# A nanobody against a Chloroflexota cytotoxin

The target was a cytotoxin from Chloroflexota, possibly a single domain of the full protein.

Target sequence: MKFRPIQTFWKAYADLPADIKEQARVAFRRFQDGVEHPPFHPLLRIRKMQGHSDIWEGHVNLQYVFTFHIEYDSETGEPTYIFRNIGTHDIYRRP

The binder was a nanobody (VHH) of 112 residues, numbered sequentially rather than by an antibody convention.

Starting sequence: EVQLVESGGGLVQAGGSLRLSCVASGIDLSKRWMAWYRQPPGNERDWVATIVDDDTYYADSVKGRFTVSRDNAKNTLYLQMNSLEPEDTATYYCWDFWDDIWGQGTLVTVSS

Modelled complex:
């Protein structure tokens, strides 16, 4: 099971306030655990984004969110979770 | 047990080059989000570069001068630093995002 950032995500993560970076790592450990041992932790509030057929969102806290999409290996069916962006709800303009 | 050990730091003249190494044990670097950070004297740690598989990402301040790479056979992460400036003086750390594992760091001093 694989997890992969794109450049937008990593640059946005690197610019987060220090306490938000720590909360984000907690959220991503919860995410990883929920992938390996379903279901996702309730505080992540994972859902599909309205208006996007294949983009999902999750939550770091009440103000900070992250977005991802899922790619599947054509031979094995194994998912790769592509982290797209992280920040306040402003990222919905560039999910 | 996961360990990351940096080496290759030292004193270099402005305009010079250095190559840092980070040897990993207990993890397979090819499957991890690995990064270099640096901490200038008296400052917070700053992100420098990240590598995931073959994809690389750079802070604007080092883009075009620094190159991150890895050798999966040696389980080693590299940072090639060219055109060094005094502002690059810092302790450089390698870092595993998922487990939040840091190396002990290697000091780079760039003299003018």

The site combined strand residues of the target (Phe3, Pro5, Phe83) with helical ones (Trp10, Tyr13, Arg25, Phe28, Gln32), giving a largely aromatic surface with polar borders. All structures and binding effects described here were computed, not measured. Each candidate was made from the best design so far, called the parent, and compared with it.

1. V52R replaced a valine in the binder's CDR2 that rested against the target's Pro5. The predicted binding outlook was negative, and the starting design remained the parent. The candidate could not be placed reliably on the target. A long, positive arginine probably fitted poorly beside a strand already carrying Lys2 and Arg4.

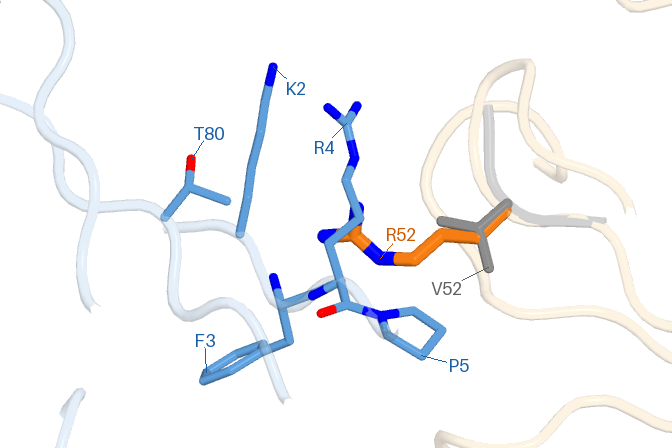
V52R laid onto the parent's pose near target Phe3, Arg4 and Pro5, with the old side chain gray, the new one orange and target residues blue. The close-ups each come from a single predicted structure, whose polar contacts are dashed; a bond that most other predictions lack is treated as absent in the text.

2. W98V replaced a CDR3 tryptophan that lay against the target's Phe28 and Gln32. This was predicted to weaken binding and was dropped. No dependable pose emerged. Valine is hydrophobic too, but it probably lacked the reach and broad face needed to cover Phe28.

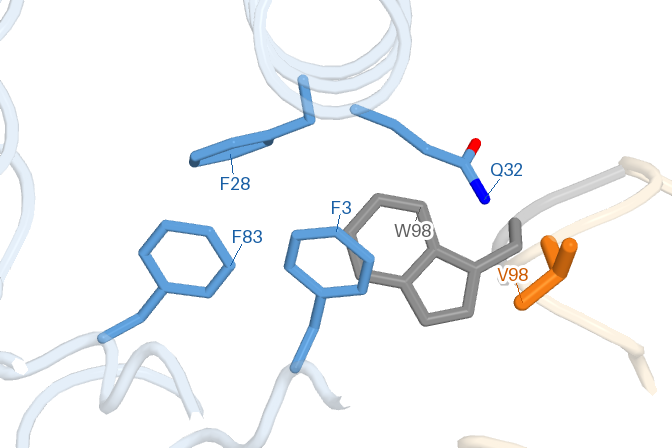
W98V laid onto the parent's pose, with target Phe28 and Gln32.

3. T50S and D100L came together. The binder's Thr50, in CDR2, touched and hydrogen-bonded to target Trp10, while Asp100, in CDR3, formed a salt bridge with target Arg25. The candidate was expected to bind less avidly than the parent and was set aside. Its placement was uncertain. Serine lacks threonine's methyl and leucine cannot pair with a charge, so either replacement could have been responsible.

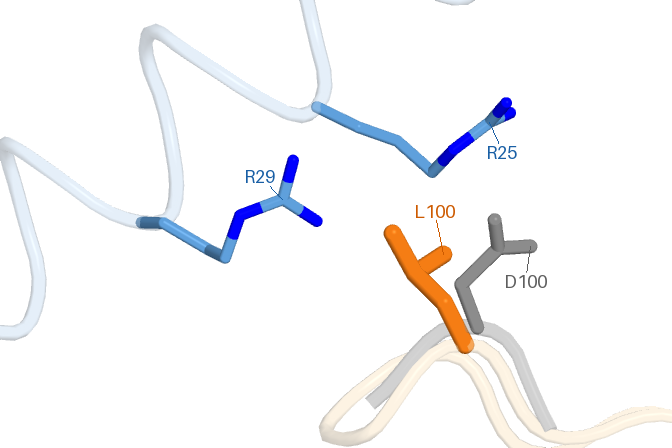
D100L laid onto the parent's pose, with target Arg25 and Arg29.

4. T50I removed the hydroxyl from the binder's threonine beside target Trp10. The modelled complex seemed about as tightly bound, and the parent stayed. Ile50 still touched Trp10, without the hydrogen bond. Extra nonpolar contact may have compensated, or the bond may have contributed little.

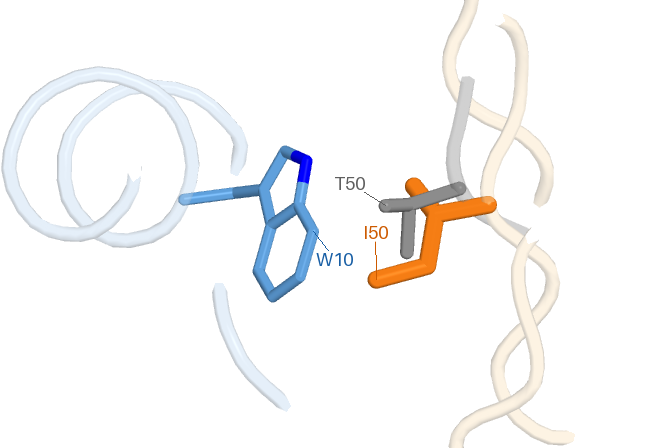
T50I beside target Trp10.

5. D100F, on its own, replaced the binder's salt-bridge partner for target Arg25. Swapped into the parent, it impaired predicted binding and was not kept. The candidate found no convincing pose. An aromatic ring can stack on arginine, but here it apparently made a poor substitute for a small, charged side chain.

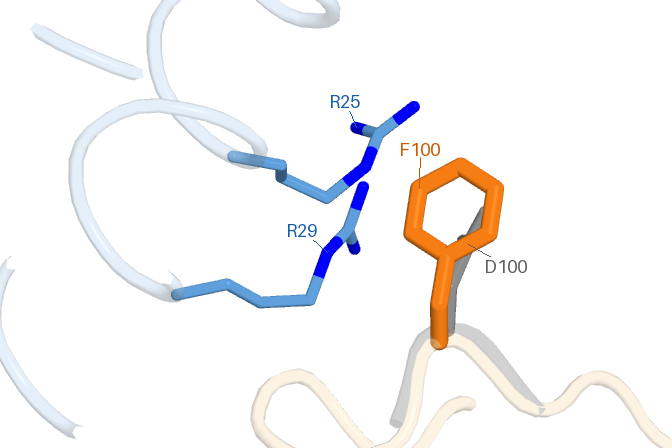
D100F laid onto the parent's pose, with target Arg25 and Arg29.

6. A35W enlarged a CDR1 alanine that had no lasting contact with the target. The computed outlook for binding was negative, so the parent stood. The binding mode was unresolved. Tryptophan may have crowded the neighbouring binder residues that received target Trp10.

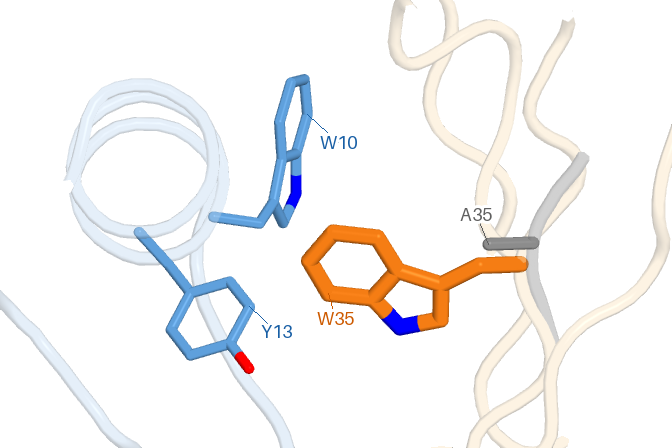
A35W with target Trp10 and Tyr13.

7. A35V put a smaller, branched side chain at the same non-contacting position. It left predicted binding about as it was and was not carried forward. Val35 reached target Trp10, and the binder's Tyr37 hydrogen-bonded to that residue's backbone. Meanwhile, target Arg25 lost its salt bridge to Asp100 and touched the binder's Trp98 instead. The gains and losses may have cancelled.

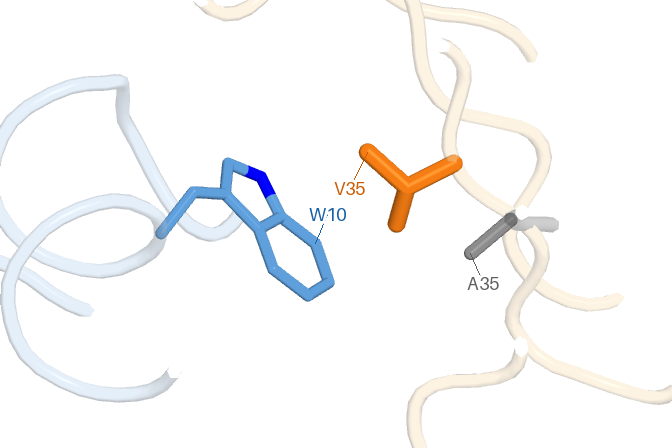
A35V beside target Trp10.

8. V52S and W98S shrank the binder residues that met target Pro5 and target Phe28 and Gln32, respectively. This candidate was predicted to bind less avidly than the parent and was discarded. It had no trustworthy pose. Both replacements removed nonpolar surface, and although the loss of Trp98 echoed candidate 2, their effects could not be separated.

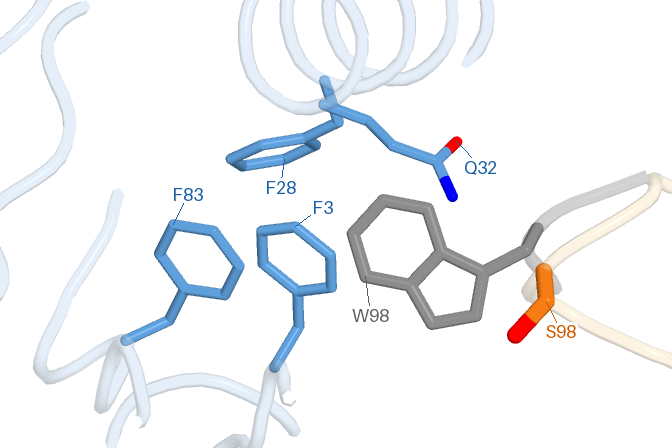
W98S laid onto the parent's pose, with target Phe28 and Gln32.

9. D53T and Y57S both altered CDR2. The binder's Asp53 had no steady target contact, whereas Tyr57 hydrogen-bonded to the backbone of target Pro5 and touched Ile6 and Gln7. With both, the modelled complex seemed far more tightly bound, and this became the parent. Thr53 only grazed target Met1, Phe3 and Gln32, and Ser57 lay against Arg4. The binder's Trp33 gained contact with target Phe28 and a hydrogen bond to Gln32, while Val52 reached Phe3. Shedding a charge and a bulky ring may have let the binder settle closer, but neither replacement could be credited alone.

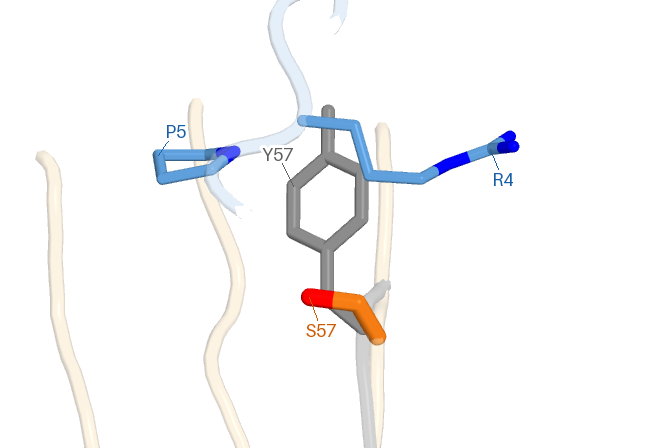
Y57S with target Arg4 and Pro5, the old binder laid onto the new pose.

10. D55E and F97Q changed both CDR2 and CDR3. The binder's Asp55 touched target Lys2 and formed a salt bridge with Arg4, while Phe97 sat among target Trp10, Tyr13, Arg25 and Phe28. Swapped into the parent, the pair severely impaired predicted binding and was dropped. No reliable pose remained. Polar glutamine probably suited the aromatic cluster poorly, though the longer glutamate could also have disturbed the salt bridge.

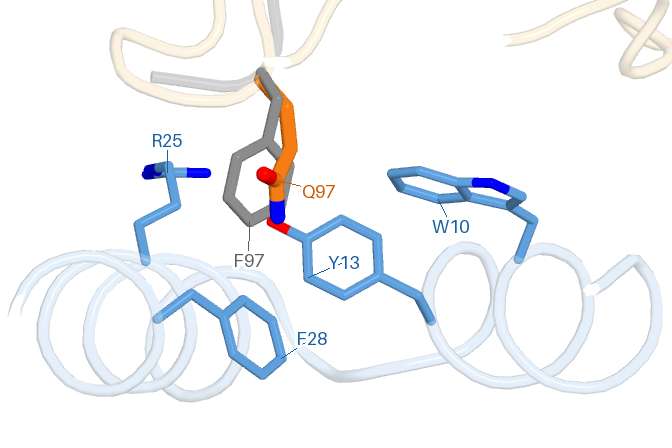
F97Q with target Trp10, Tyr13, Arg25 and Phe28.

11. V52Y replaced the binder's valine, which now touched both Phe3 and Pro5 of the target. The predicted binding outlook was strongly negative, and the parent was retained. The candidate could not be positioned with confidence. Together with the arginine result, this suggested too little room for a large side chain.

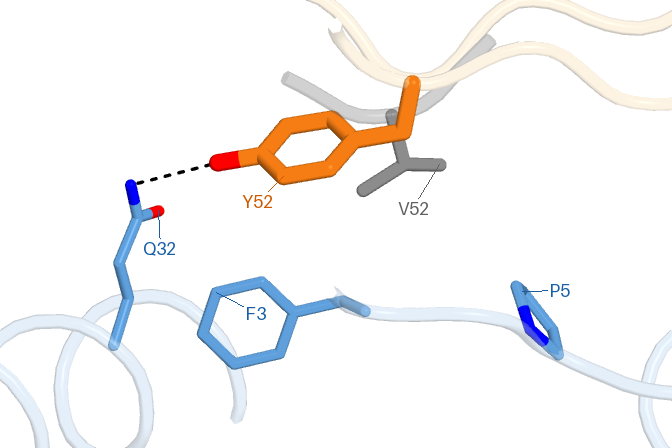
V52Y with target Phe3, Pro5 and Gln32.

12. F97V removed the binder's ring from among target Trp10, Tyr13, Arg25 and Phe28. It was predicted to weaken binding and was not adopted. Val97 kept only the contact with Trp10, which the binder's Trp33 now also touched. Hydrophobicity alone was apparently insufficient, since valine could not span both helices as phenylalanine had.

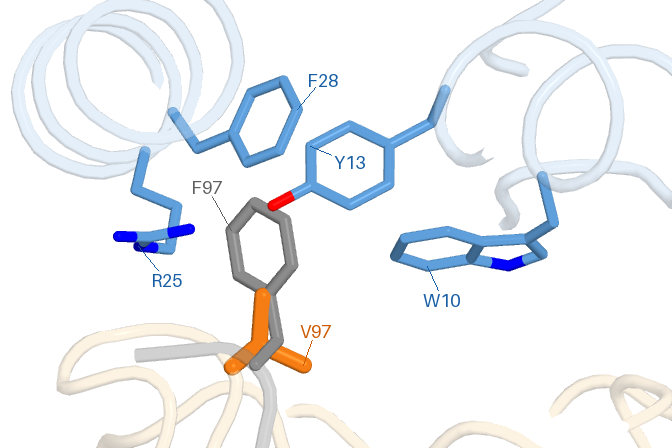
F97V with target Trp10, Tyr13, Arg25 and Phe28.

13. V52T exchanged a methyl for a hydroxyl on the binder residue facing target Phe3 and Pro5. The candidate was expected to bind more avidly and became the parent. Thr52 still touched Phe3 and now hydrogen-bonded to its backbone, while the binder's Thr53 and Asp54 gained hydrogen bonds to the backbone of target Met1. Threonine probably suited this tight space because it kept valine's shape while satisfying a polar group on the strand.

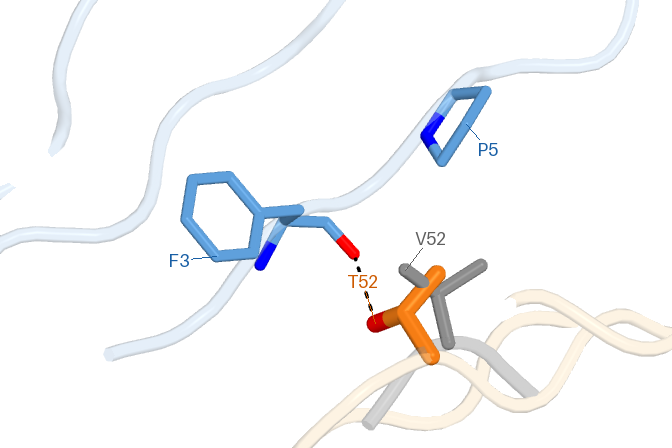
V52T with target Phe3 and Pro5.

14. W33N and F97V replaced aromatic residues in CDR1 and CDR3. The binder's Trp33 touched target Phe3, Pro5, Phe28 and Phe83 and hydrogen-bonded to Gln32, while Phe97 still met Trp10, Tyr13, Arg25 and Phe28. With both, the modelled complex seemed far more loosely bound, so the parent stayed. No credible pose was found. F97V had done less harm alone, which suggested that Trp33 mattered too, although that comparison involved an earlier parent.

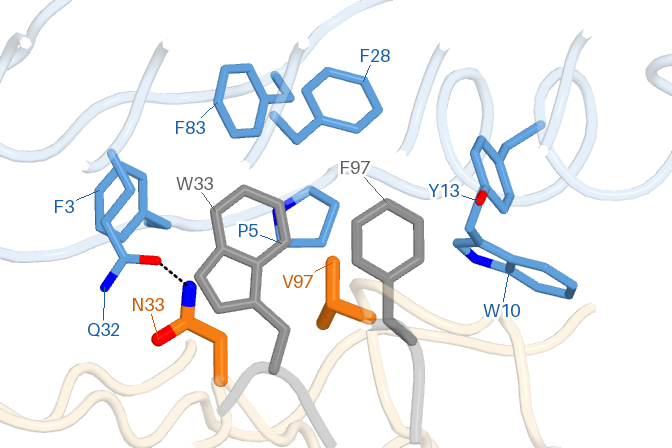
W33N and F97V with target Phe3, Pro5, Trp10, Tyr13, Phe28, Gln32 and Phe83.

15. T53V replaced a CDR2 threonine that hydrogen-bonded to the backbone of target Met1 and touched Phe3. Swapped into the parent, it boosted predicted binding and was carried forward. Val53 nestled against Met1 and Phe3, and the binder's Lys31 gained a salt bridge with target Glu36 and a backbone hydrogen bond to Gln32. This reversed the exchange just made at position 52, and probably helped because position 53 faced nonpolar side chains that suited a methyl better than a hydroxyl.

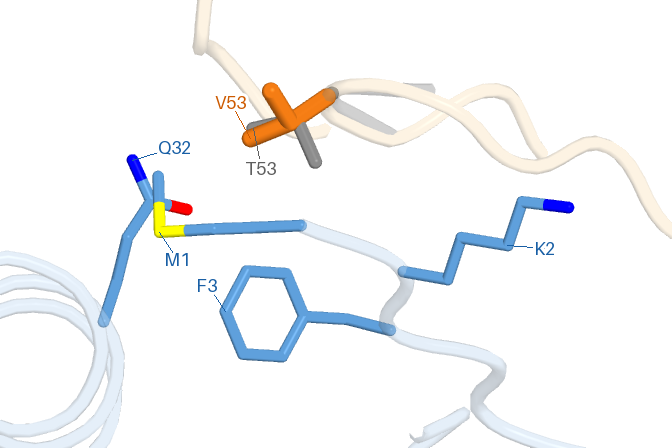
T53V with target Met1, Lys2, Phe3 and Gln32.

16. V53Y and D54F placed adjacent rings in CDR2. The binder's Val53 touched target Met1 and Phe3, while Asp54 touched Met1, hydrogen-bonded to its backbone and lay near the like-charged Glu78. The computed binding outlook was strongly negative, and both were dropped. The pose shifted, with both rings resting on target Lys2. The binder's Lys31 lost its links to Gln32 and Glu36, and Trp33 left Phe28 while gaining contact with Trp10 and the Phe3 backbone. Thr50 also regained close contact with Trp10. The combined bulk probably pushed the loop out of position.

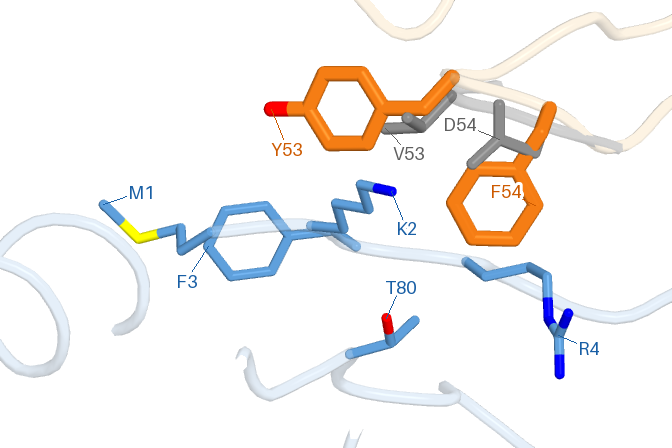
V53Y and D54F with target Met1, Lys2, Phe3 and Arg4, the old binder laid onto the new pose.

17. D54N neutralized the binder's aspartate beside target Met1 and Glu78. It was predicted to weaken binding, and the parent stood. Asn54 kept a hydrogen bond to the Met1 backbone, but the backbone-to-backbone bond disappeared, as did Val53's contact with Met1 and Lys31's salt bridge with target Glu36. Any relief from repulsion was apparently outweighed by a poorer hold on the start of the target chain.

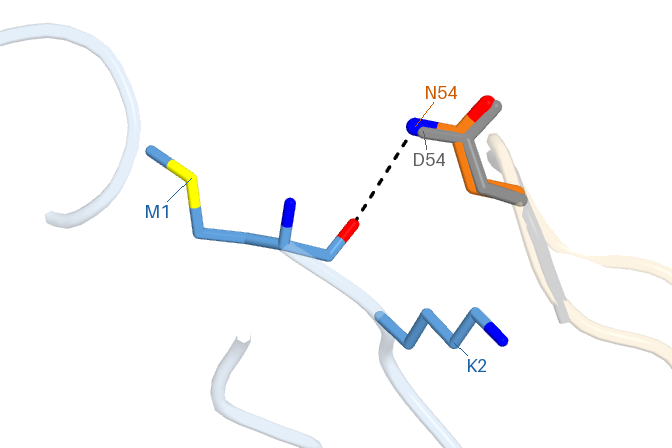
D54N with target Met1 and Lys2.

18. D55E and D100V altered the binder's salt-bridge partners for target Arg4 and Arg25, respectively; Asp55 also touched Lys2. The candidate was expected to bind far less avidly than the parent and was set aside. Its pose was undetermined. Valine removed a charge, and glutamate may have misplaced another. Both candidates containing D55E had fared very poorly, but neither isolated it.

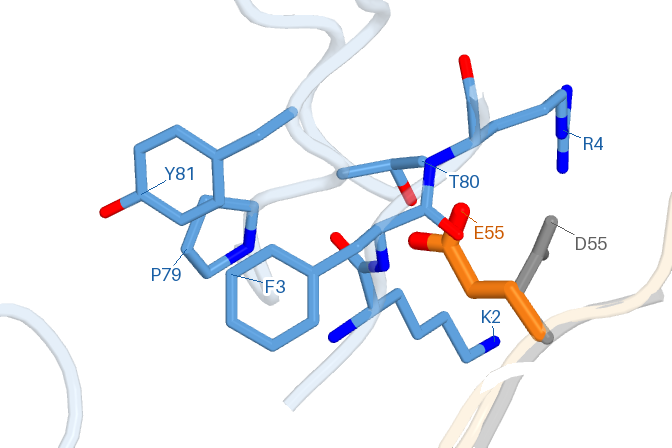
D55E laid onto the parent's pose, with target Lys2, Arg4 and Thr80.

19. W98D replaced the binder's tryptophan, which by now lay against target Phe28 and Arg29 and hydrogen-bonded to Arg29 through its own backbone. The modelled complex seemed more loosely bound, and the replacement was not kept. Asp98 preserved the backbone bond but lost the side-chain contacts and formed no salt bridge with Arg29. As with valine, the missing broad ring was the likely cause.

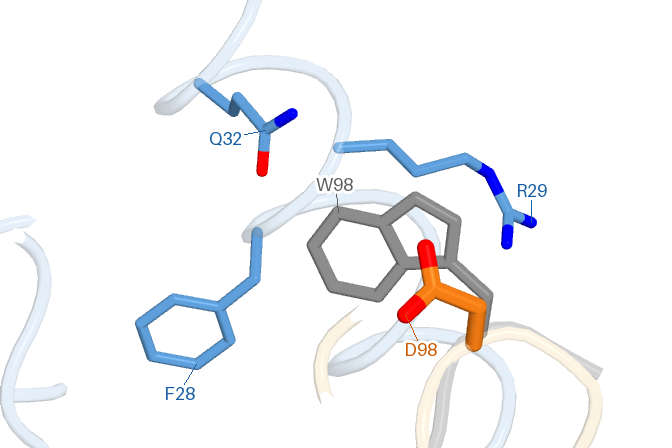
W98D with target Phe28, Arg29 and Gln32.

The best design was candidate 15, which carried V52T, D53V and Y57S relative to the start. It was predicted to bind far better than the starting design, with a confidently modelled interface.

Final sequence: EVQLVESGGGLVQAGGSLRLSCVASGIDLSKRWMAWYRQPPGNERDWVATITVDDTSYADSVKGRFTVSRDNAKNTLYLQMNSLEPEDTATYYCWDFWDDIWGQGTLVTVSS

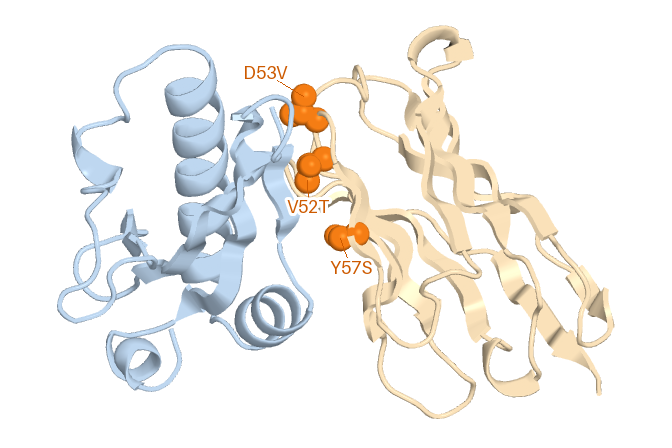
The final complex, with the target pale blue, the binder pale orange and side chains that differ from the start as orange spheres.

For this target, the predictions favored large aromatic binder residues over its aromatic surface. Phe97 spanned target Trp10, Tyr13 and Phe28, Trp98 covered Phe28 and Arg29, and Trp33 connected Phe3, Pro5 and Phe83 with Phe28. The binder's Trp47 and Trp95 also met Trp10, but were never varied. Nearby, position 50 tolerated isoleucine and position 35 tolerated valine, with no predicted gain.

Along the target's first residues, the predictions favored a compact CDR2: threonine at 52 to bond with the Phe3 backbone, valine at 53 against Met1 and Phe3, and aspartate at 54 to hold Met1. Serine at 57 belonged to the best design, though its own contribution was not isolated. Around the rim, the binder's Asp55, Asp100 and Lys31 paired with target Arg4, Arg25 and Glu36. The changes to avoid, according to the predictions, were bulky residues at 35, 52 or the 53–54 pair, smaller residues in place of the central aromatics, and hydrophobic replacements for Asp100.